# Fitting a nanobody to a heavy-metal-associated domain

A protein surface that mixes charged and oily side chains poses an awkward chemical problem. A binder gains by covering the oily groups, but every polar group it buries along the way gives up water and needs a new partner. The site here, largely a face of β-strands on a heavy-metal-associated domain-containing protein from Phycisphaerae, is such a surface.

The target sequence, which may be one domain of the full protein: MSTDVSKDQLVLIAIQGMHCHKCEIAITKALSAIPGVFEVEVDFNSGQASVLFDASRVQVSHLVAAVNDTGYQTTGFTQREAV

The starting nanobody (VHH): DVQLVESGGGLVQAGGSLRLSCAASGFTISHHDMYWGRQAPGKGREWVSGIFPMSGRAYYASSVKGRFTISRDNAKNTLYLQMNNLKPEDTALYYCATEIMDHSLGGHLVPYWGQGTQVTVSS

This is the structural model for those sequences.
């Protein structure tokens, strides 16, 4: 359910090198800690993180940096407007 | 080969309902953020609804929230869109879509979408 009236966006971040659920947990934790992030799902099988966030509070560059800081390389992202 | 095949469109009067299906092959939908988009005549593509890979939690564009319900059947590798209380402005070609990491392209995301299914809502 989306009830947010701000600049909600969804971004898919491509992440190389994820091999297990431990990788997913680490990246999920890093992204979820960022103020303005509403939902995070990371799937190592697809190599993707799905992040729903408030674009007025968070930039995609901050999300990408958070993933990179966990030690995983990002290879790109695709944005979608959720609302 | 990755393939997405939409079905279930048609002509319906305003206030009516339709259920769209998207049969996927060549990849497993439960590992990807799957979504429905639409394109009205002479307009760009508009994002409609998506479903998170692990939880299956749905999210919606404000224009369809409360009227449309996305769902999936992972065993059939099929995505659905239940459209209720349809309006003439919902008239569009509806397509399902995803992005898949392609290792041969340096791990970049490659978009895939089907040919779409036409929904026409008469007043």
């Amino acid at each position: 359910m989306s009830t947010d009236v701000s600049k909600d966006q969804l971004v898919l971040i491509a992440i190389q090198g994820m091999h297990c659920h431990k990788c997913e947990i680490a990246i999920t934790k890093a992204l979820s800690a960022i103020p303005g992030v509403f939902e995070v799902e990371v799937d190592f099988n697809s190599g993707q993180a799905s992040v729903l966030f408030d674009a007025s509070r968070v930039q995609v560059s901050h999300l990408v940096a958070a993933v990179n800081d966990t030690g995983y390389q990002t290879t790109g992202f695709t944005q979608r407007e959720a609302v | 080969d990755v393939q997405l095949v939409e079905s279930g469109g048609g002509l319906v009067q305003a206030g009516g309902s339709l259920r769209l299906s998207c049969a996927a092959s060549g990849f497993t939908i439960s590992h990807h953020d799957m979504y429905w988009g639409r394109q009205a005549p002479g307009k760009g593509r508009e994002w409609v609804s998506g479903i998170f890979p692990m939880s299956g939690r749905a999210y919606y564009a404000s224009s369809v929230k409360g009227r449309f319900t996305i769902s999936r059947d992972n065993a059939k590798n099929t995505l659905y869109l239940q459209m209720n209380n349809l309006k003439p402005e919902d008239t569009a070609l509806y397509y399902c879509a995803t992005e898949i990491m392609d290792h041969s392209l340096g791990g970049h995301l490659v978009p895939y979408w089907g040919q779409g299914t036409q929904v026409t809502v008469s007043s």

Every structure and binding effect described here is a computational prediction, not a measurement. Residues are numbered sequentially along each chain rather than by an antibody scheme, and CDR1, CDR2 and CDR3 are the nanobody's recognition loops. Each round makes replacements in the binder and compares the variant with the running best, initially the starting design.

## Round 1: M54K

In the M54K variant, predicted recognition of the target is far better. The methionine, in CDR2, offers only a backbone hydrogen bond to target E41. Lysine keeps that bond, rests against target D43 and forms salt bridges with E24 and D43. A long, positively charged side chain appears to suit this acidic cluster, and M54K becomes the running best.

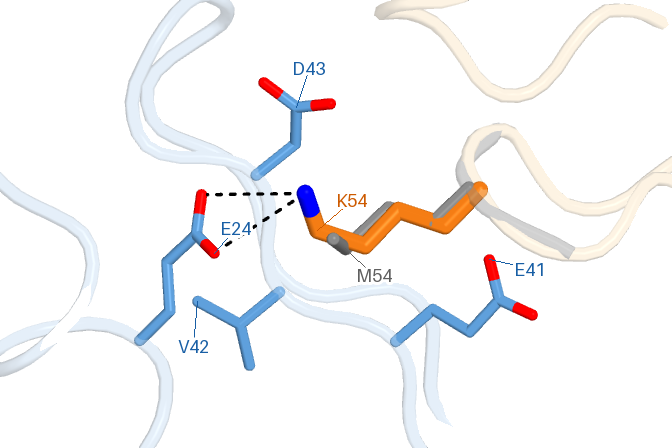
M54K, with the old side chain in gray, the new one in orange and target E24, E41, V42 and D43 in blue. Only one of the repeated predictions is pictured each time, with dashes for its possible hydrogen bonds; the text follows the consensus of the predictions, so the two can differ.

## Round 2: Y35E/Y59K

With Y35E/Y59K, the modelled association seems to deteriorate. In CDR1, E35 stays against target R80 and adds a salt bridge, but binder D33 loses its own bridge to that arginine. In CDR2, Y59 lies against target L10 and hydrogen-bonds to R80, whereas lysine merely grazes S2. The new charge pair may not repay these losses, though neither replacement can be singled out. Both are dropped.

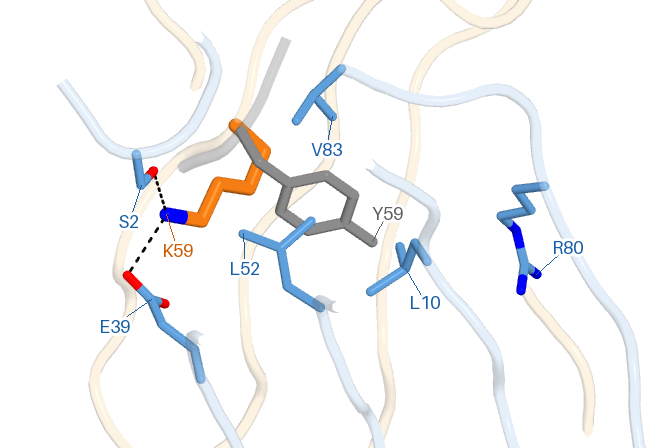
Y59K, shown with target S2, L10, E39, L52, R80 and V83.

## Round 3: S55Y

The computed binding verdict on S55Y: worsened. This CDR2 serine hydrogen-bonds to target E41 through both backbone and side chain. Tyrosine keeps the backbone bond but trades the other for simple packing, and binder H31 and D33 lose hydrogen bonds too. A short hydroxyl probably meets the carboxylate at a better distance, so S55 stays.

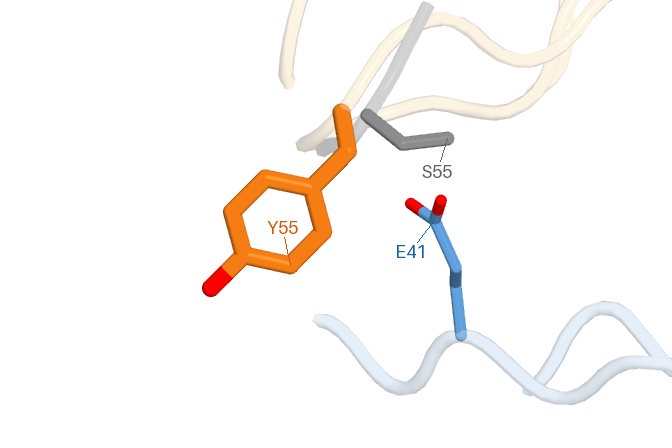
S55Y beside target E41.

## Round 4: D33P/R57G

Should D33P/R57G be adopted, the target is expected to be held more weakly. Proline in CDR1 still touches target L12 but cannot reproduce the aspartate's hydrogen bond to S50 or salt bridge with R80. Glycine in CDR2 gives up the arginine's packing and salt bridge with target E39. Either loss of charge pairing could matter, and the running best is unchanged.

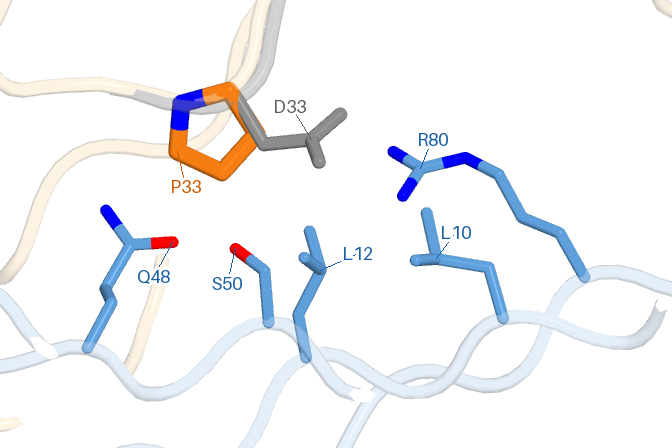
D33P, shown with target L10, L12, Q48, S50 and R80.

## Round 5: M101K

In the M101K variant, predicted recognition is essentially intact. The CDR3 methionine nestles against target A14, I15 and G47. Lysine lies along Q16 and G47 and donates a hydrogen bond to the I15 backbone, while binder H31 loses its bond to target D43. The exchange looks about even, and the running best keeps methionine.

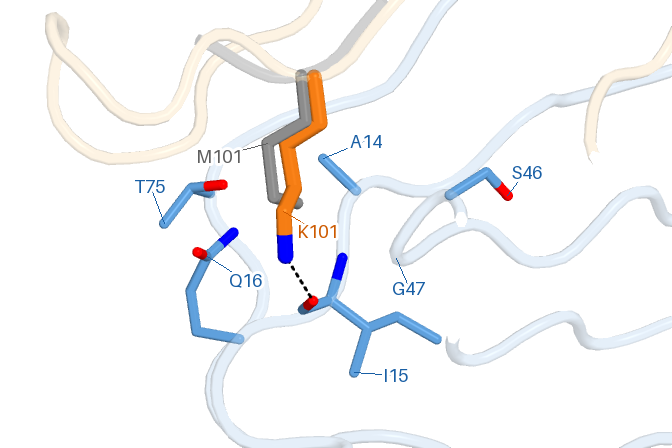
M101K among target A14, I15, Q16, S46, G47 and T75.

## Round 6: Y35L

With Y35L, the modelled association seems to hold. Leucine leans on target R80 as tyrosine does, suggesting that this contact does not require a ring. Elsewhere, binder E99 exchanges its salt bridge with R80 for a hydrogen bond to target T78, among other shifts. With no clear gain, Y35 stays.

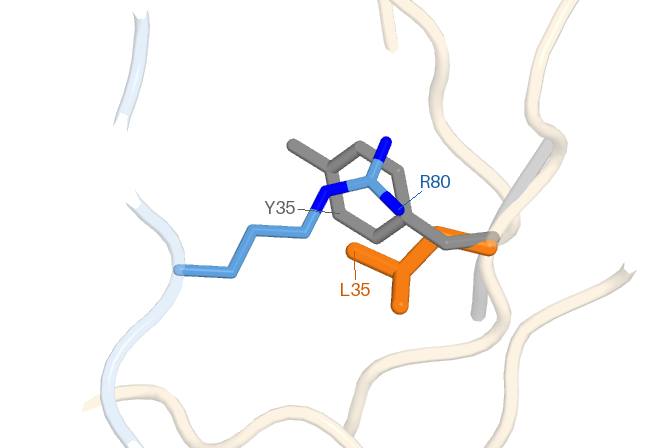
Y35L beside target R80.

## Round 7: L109F

The computed binding verdict on L109F: worsened. This CDR3 leucine sits on target L12, A14 and Q48, and phenylalanine reaches I13 as well. However, binder H31 no longer packs against target D43, and binder K54 loses its salt bridge there. The larger ring may shift the whole nanobody, buying local contact at a distant cost. L109 is retained.

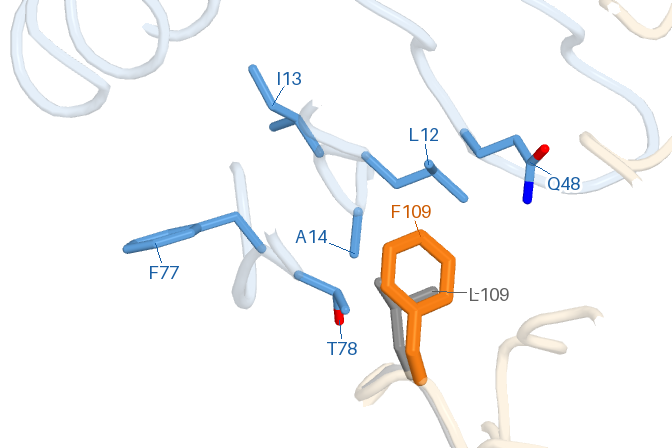
L109F, shown with target L12, I13, A14, Q48, F77 and T78.

## Round 8: H31R/M101T

Should H31R/M101T be adopted, a weaker hold on the target is predicted. Arginine in CDR1 keeps the backbone bond to target S46 but loses the histidine's contacts with D43 and N45. Threonine swaps the methionine's packing for hydrogen bonds to target Q48 and the S46 backbone. Binder K54 again loses its bridge to D43. Disruption around that aspartate is a plausible cause, but either replacement may contribute, and neither is kept.

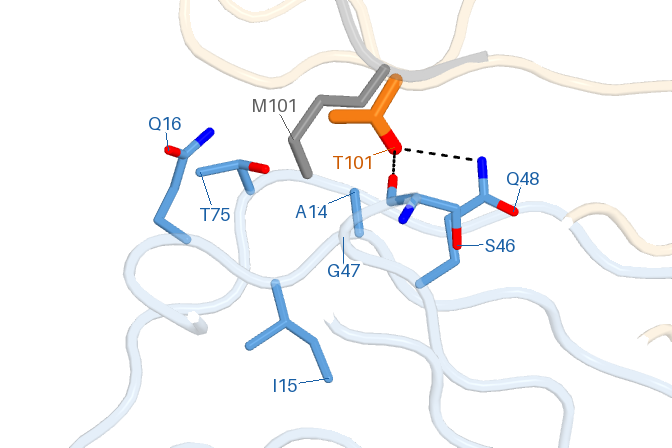
M101T among target A14, I15, Q16, S46, G47, Q48 and T75.

## Round 9: E99Y/M101K

In the E99Y/M101K variant, predicted recognition is better. In CDR3, tyrosine preserves the glutamate's packing against target L12 and T78 and its backbone bond to Q48, while trading the R80 salt bridge for a hydrogen bond to T78. K101 lies against target A14, Q16 and G47 and hydrogen-bonds to Q16 and the I15 backbone.

Because M101K alone makes little difference, the gain probably comes from tyrosine or from the combination. A ring may cover the oily L12 better than a carboxylate can. Both replacements join M54K in the running best.

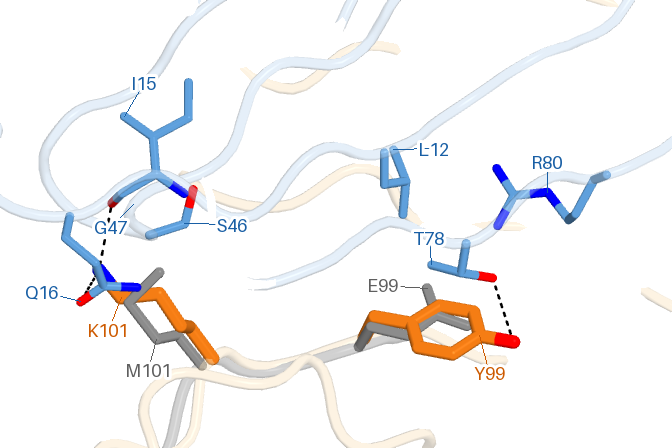
E99Y/M101K, shown with target L12, I15, Q16, S46, G47, T78 and R80.

## Round 10: K54Y

With K54Y, the modelled association seems to deteriorate. The salt bridges to target E24 and D43 vanish, leaving only the backbone bond to E41, just as with methionine. That both large neutral residues trail lysine suggests that charge matters more than bulk here. K54 stays.

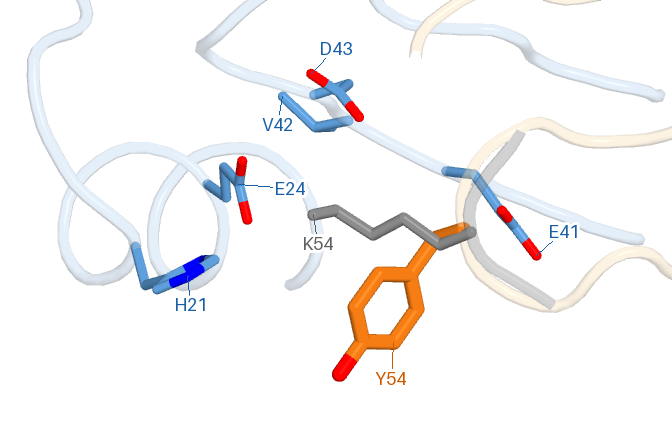
K54Y, shown with target H21, E24, E41, V42 and D43.

## Round 11: P111L

The computed binding verdict on P111L: improved. Neither residue at this CDR3 position makes lasting contact with the target. Elsewhere, binder Y35 takes over from Y59 against target L10, and framework W47 reaches target V83. Binder D33 regains its bond to target S50 but leaves L12 and R80. These shifts do not clearly explain the gain, though removing proline may let the loop settle differently. P111L enters the running best.

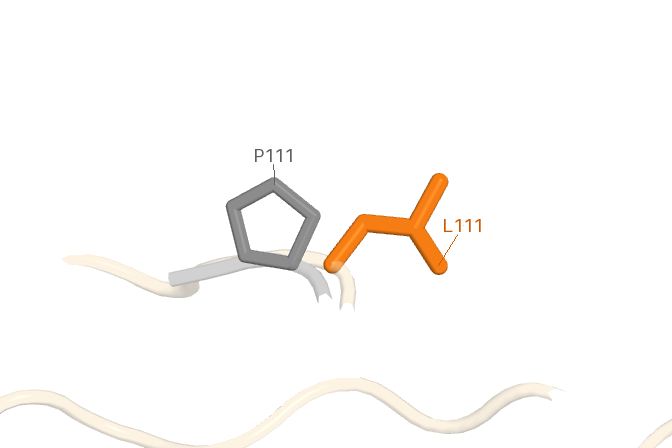
P111L, with no target residue near enough to be drawn.

## Round 12: Y99Q

Should Y99Q be adopted, the target is expected to be held far more weakly. Glutamine keeps the contact with target L12 and the backbone bond to Q48, and adds a hydrogen bond to R80, but it leaves T78. The new polar link is apparently a poor substitute for the broad surface of a ring, and Y99 stays.

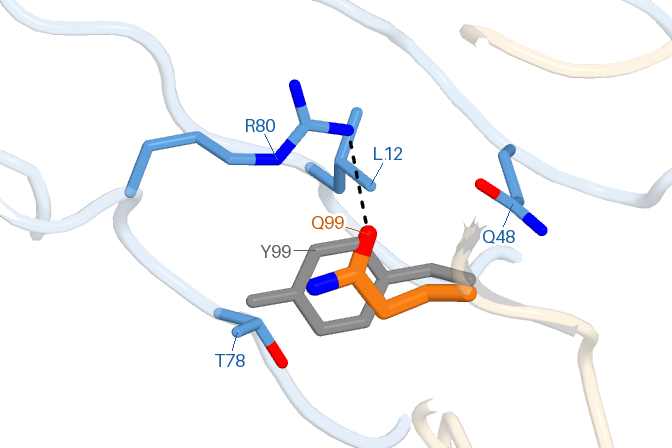
Y99Q among target L12, Q48, T78 and R80.

## Round 13: D33V/Y99F

In the D33V/Y99F variant, predicted recognition is poorer. Phenylalanine reproduces the tyrosine's contacts with target L12, T78 and Q48, while valine exchanges the S50 hydrogen bond for contact with L12. Binder Y59 and A61 also lose packing near the target's chain ends. The contacts cast suspicion on D33V, but a role for the tyrosine hydroxyl cannot be excluded. Neither replacement is kept.

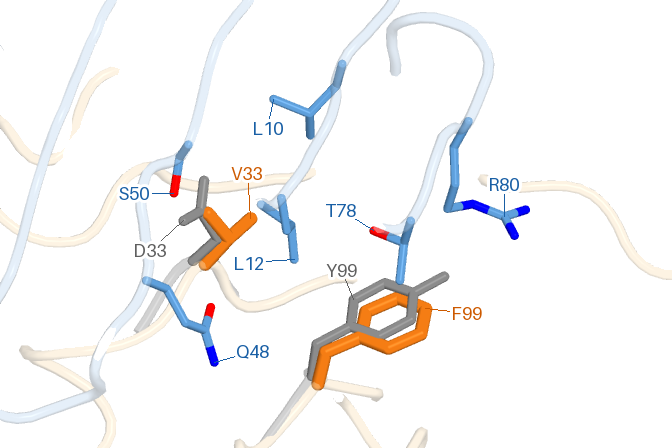
D33V/Y99F, shown with target L10, L12, Q48, S50, T78 and R80.

## Round 14: Y99D/H108P

With Y99D/H108P, the modelled association seems to deteriorate sharply. Aspartate gains a salt bridge with target R80 but no longer covers T78. Further along CDR3, H108 hydrogen-bonds to the backbone of target T75, which proline, having no donor, only brushes. Both losses may count, and the running best stands.

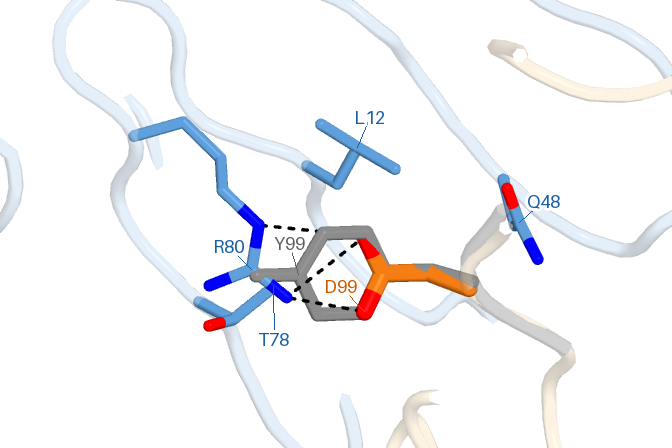
Y99D among target L12, Q48, T78 and R80.

## Round 15: Y59W/Y99Q

The computed binding verdict on Y59W/Y99Q: greatly worsened. In the running best, Y59 rests on target V5, A82 and V83, whereas tryptophan only skims L10 and V83. Glutamine this time stays against target T78 and hydrogen-bonds to both T78 and R80, yet this does not rescue the variant. Since Y99Q is very costly alone, the tryptophan's share is unclear. Both are discarded.

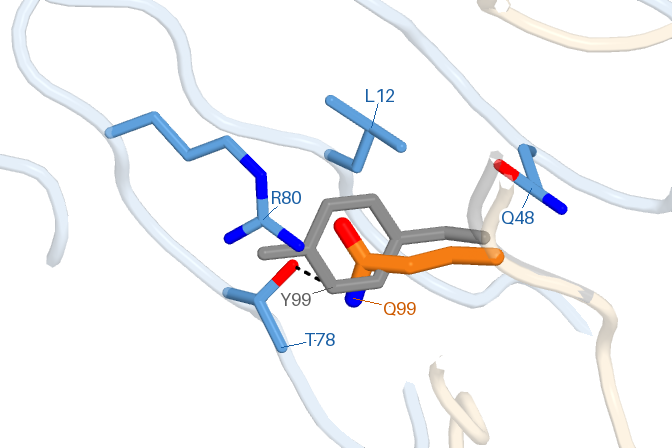
Y99Q, shown with target L12, Q48, T78 and R80.

## Round 16: Y99D

Should Y99D be adopted alone, a weaker hold on the target is predicted. Aspartate again trades packing against target T78 for a salt bridge with R80, supporting the view that the ring is worth more than the charge pair. The decline is smaller than in round 14, which suggests that H108P adds a cost of its own there. Y99 is retained.

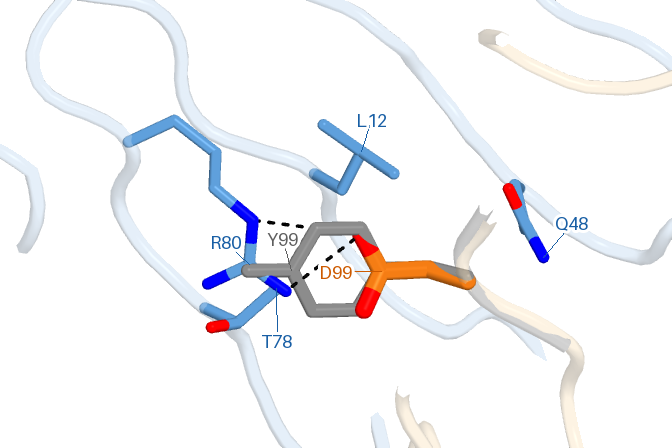
Y99D, shown with target L12, Q48, T78 and R80.

## The overall best design

The best design is M54K/E99Y/M101K/P111L, the running best since round 11, and its predicted binding is far better than that of the start.

Its sequence: DVQLVESGGGLVQAGGSLRLSCAASGFTISHHDMYWGRQAPGKGREWVSGIFPKSGRAYYASSVKGRFTISRDNAKNTLYLQMNNLKPEDTALYYCATYIKDHSLGGHLVLYWGQGTQVTVSS

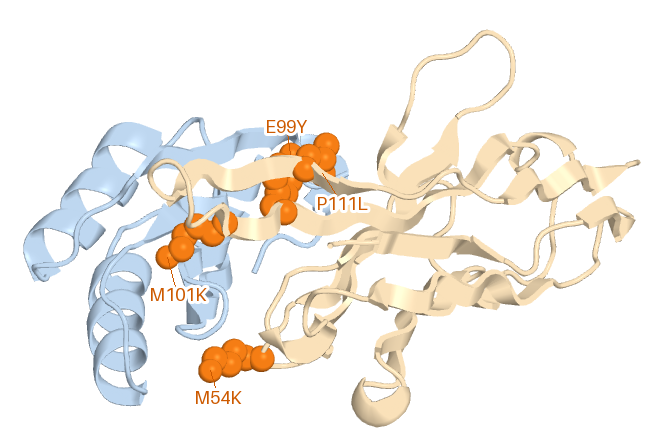
The final complex, with the target in pale blue, the binder in pale orange and the side chains that differ from the start as orange spheres.

## What this target wants from a binder

Along the target's acidic patch, the predictions favor positive charge and well-placed hydrogen bonds. The clearest case is lysine at binder position 54, which pairs with target E24 and D43 and outperforms methionine and tyrosine. Beside it, a small serine at 55 suits target E41. Binder R57, H31 and D33 meet target E39, D43 and S50 respectively and look worth keeping, although each is replaced only as part of a pair.

Over target L12 and its neighbors, the predictions favor fitted packing: tyrosine at binder position 99 rather than glutamate, aspartate or glutamine, and leucine at 109 rather than phenylalanine. Position 108 appears to benefit from a donor for the target's T75 backbone. Position 101 accepts methionine or lysine, 35 accepts tyrosine or leucine, and 111 does better with leucine than proline despite having no steady contact.

The changes to avoid, on this computed evidence, are extra bulk at binder positions 55 and 109, anything that draws binder K54 away from target D43, and giving up the ring at position 99 for a polar link to target R80.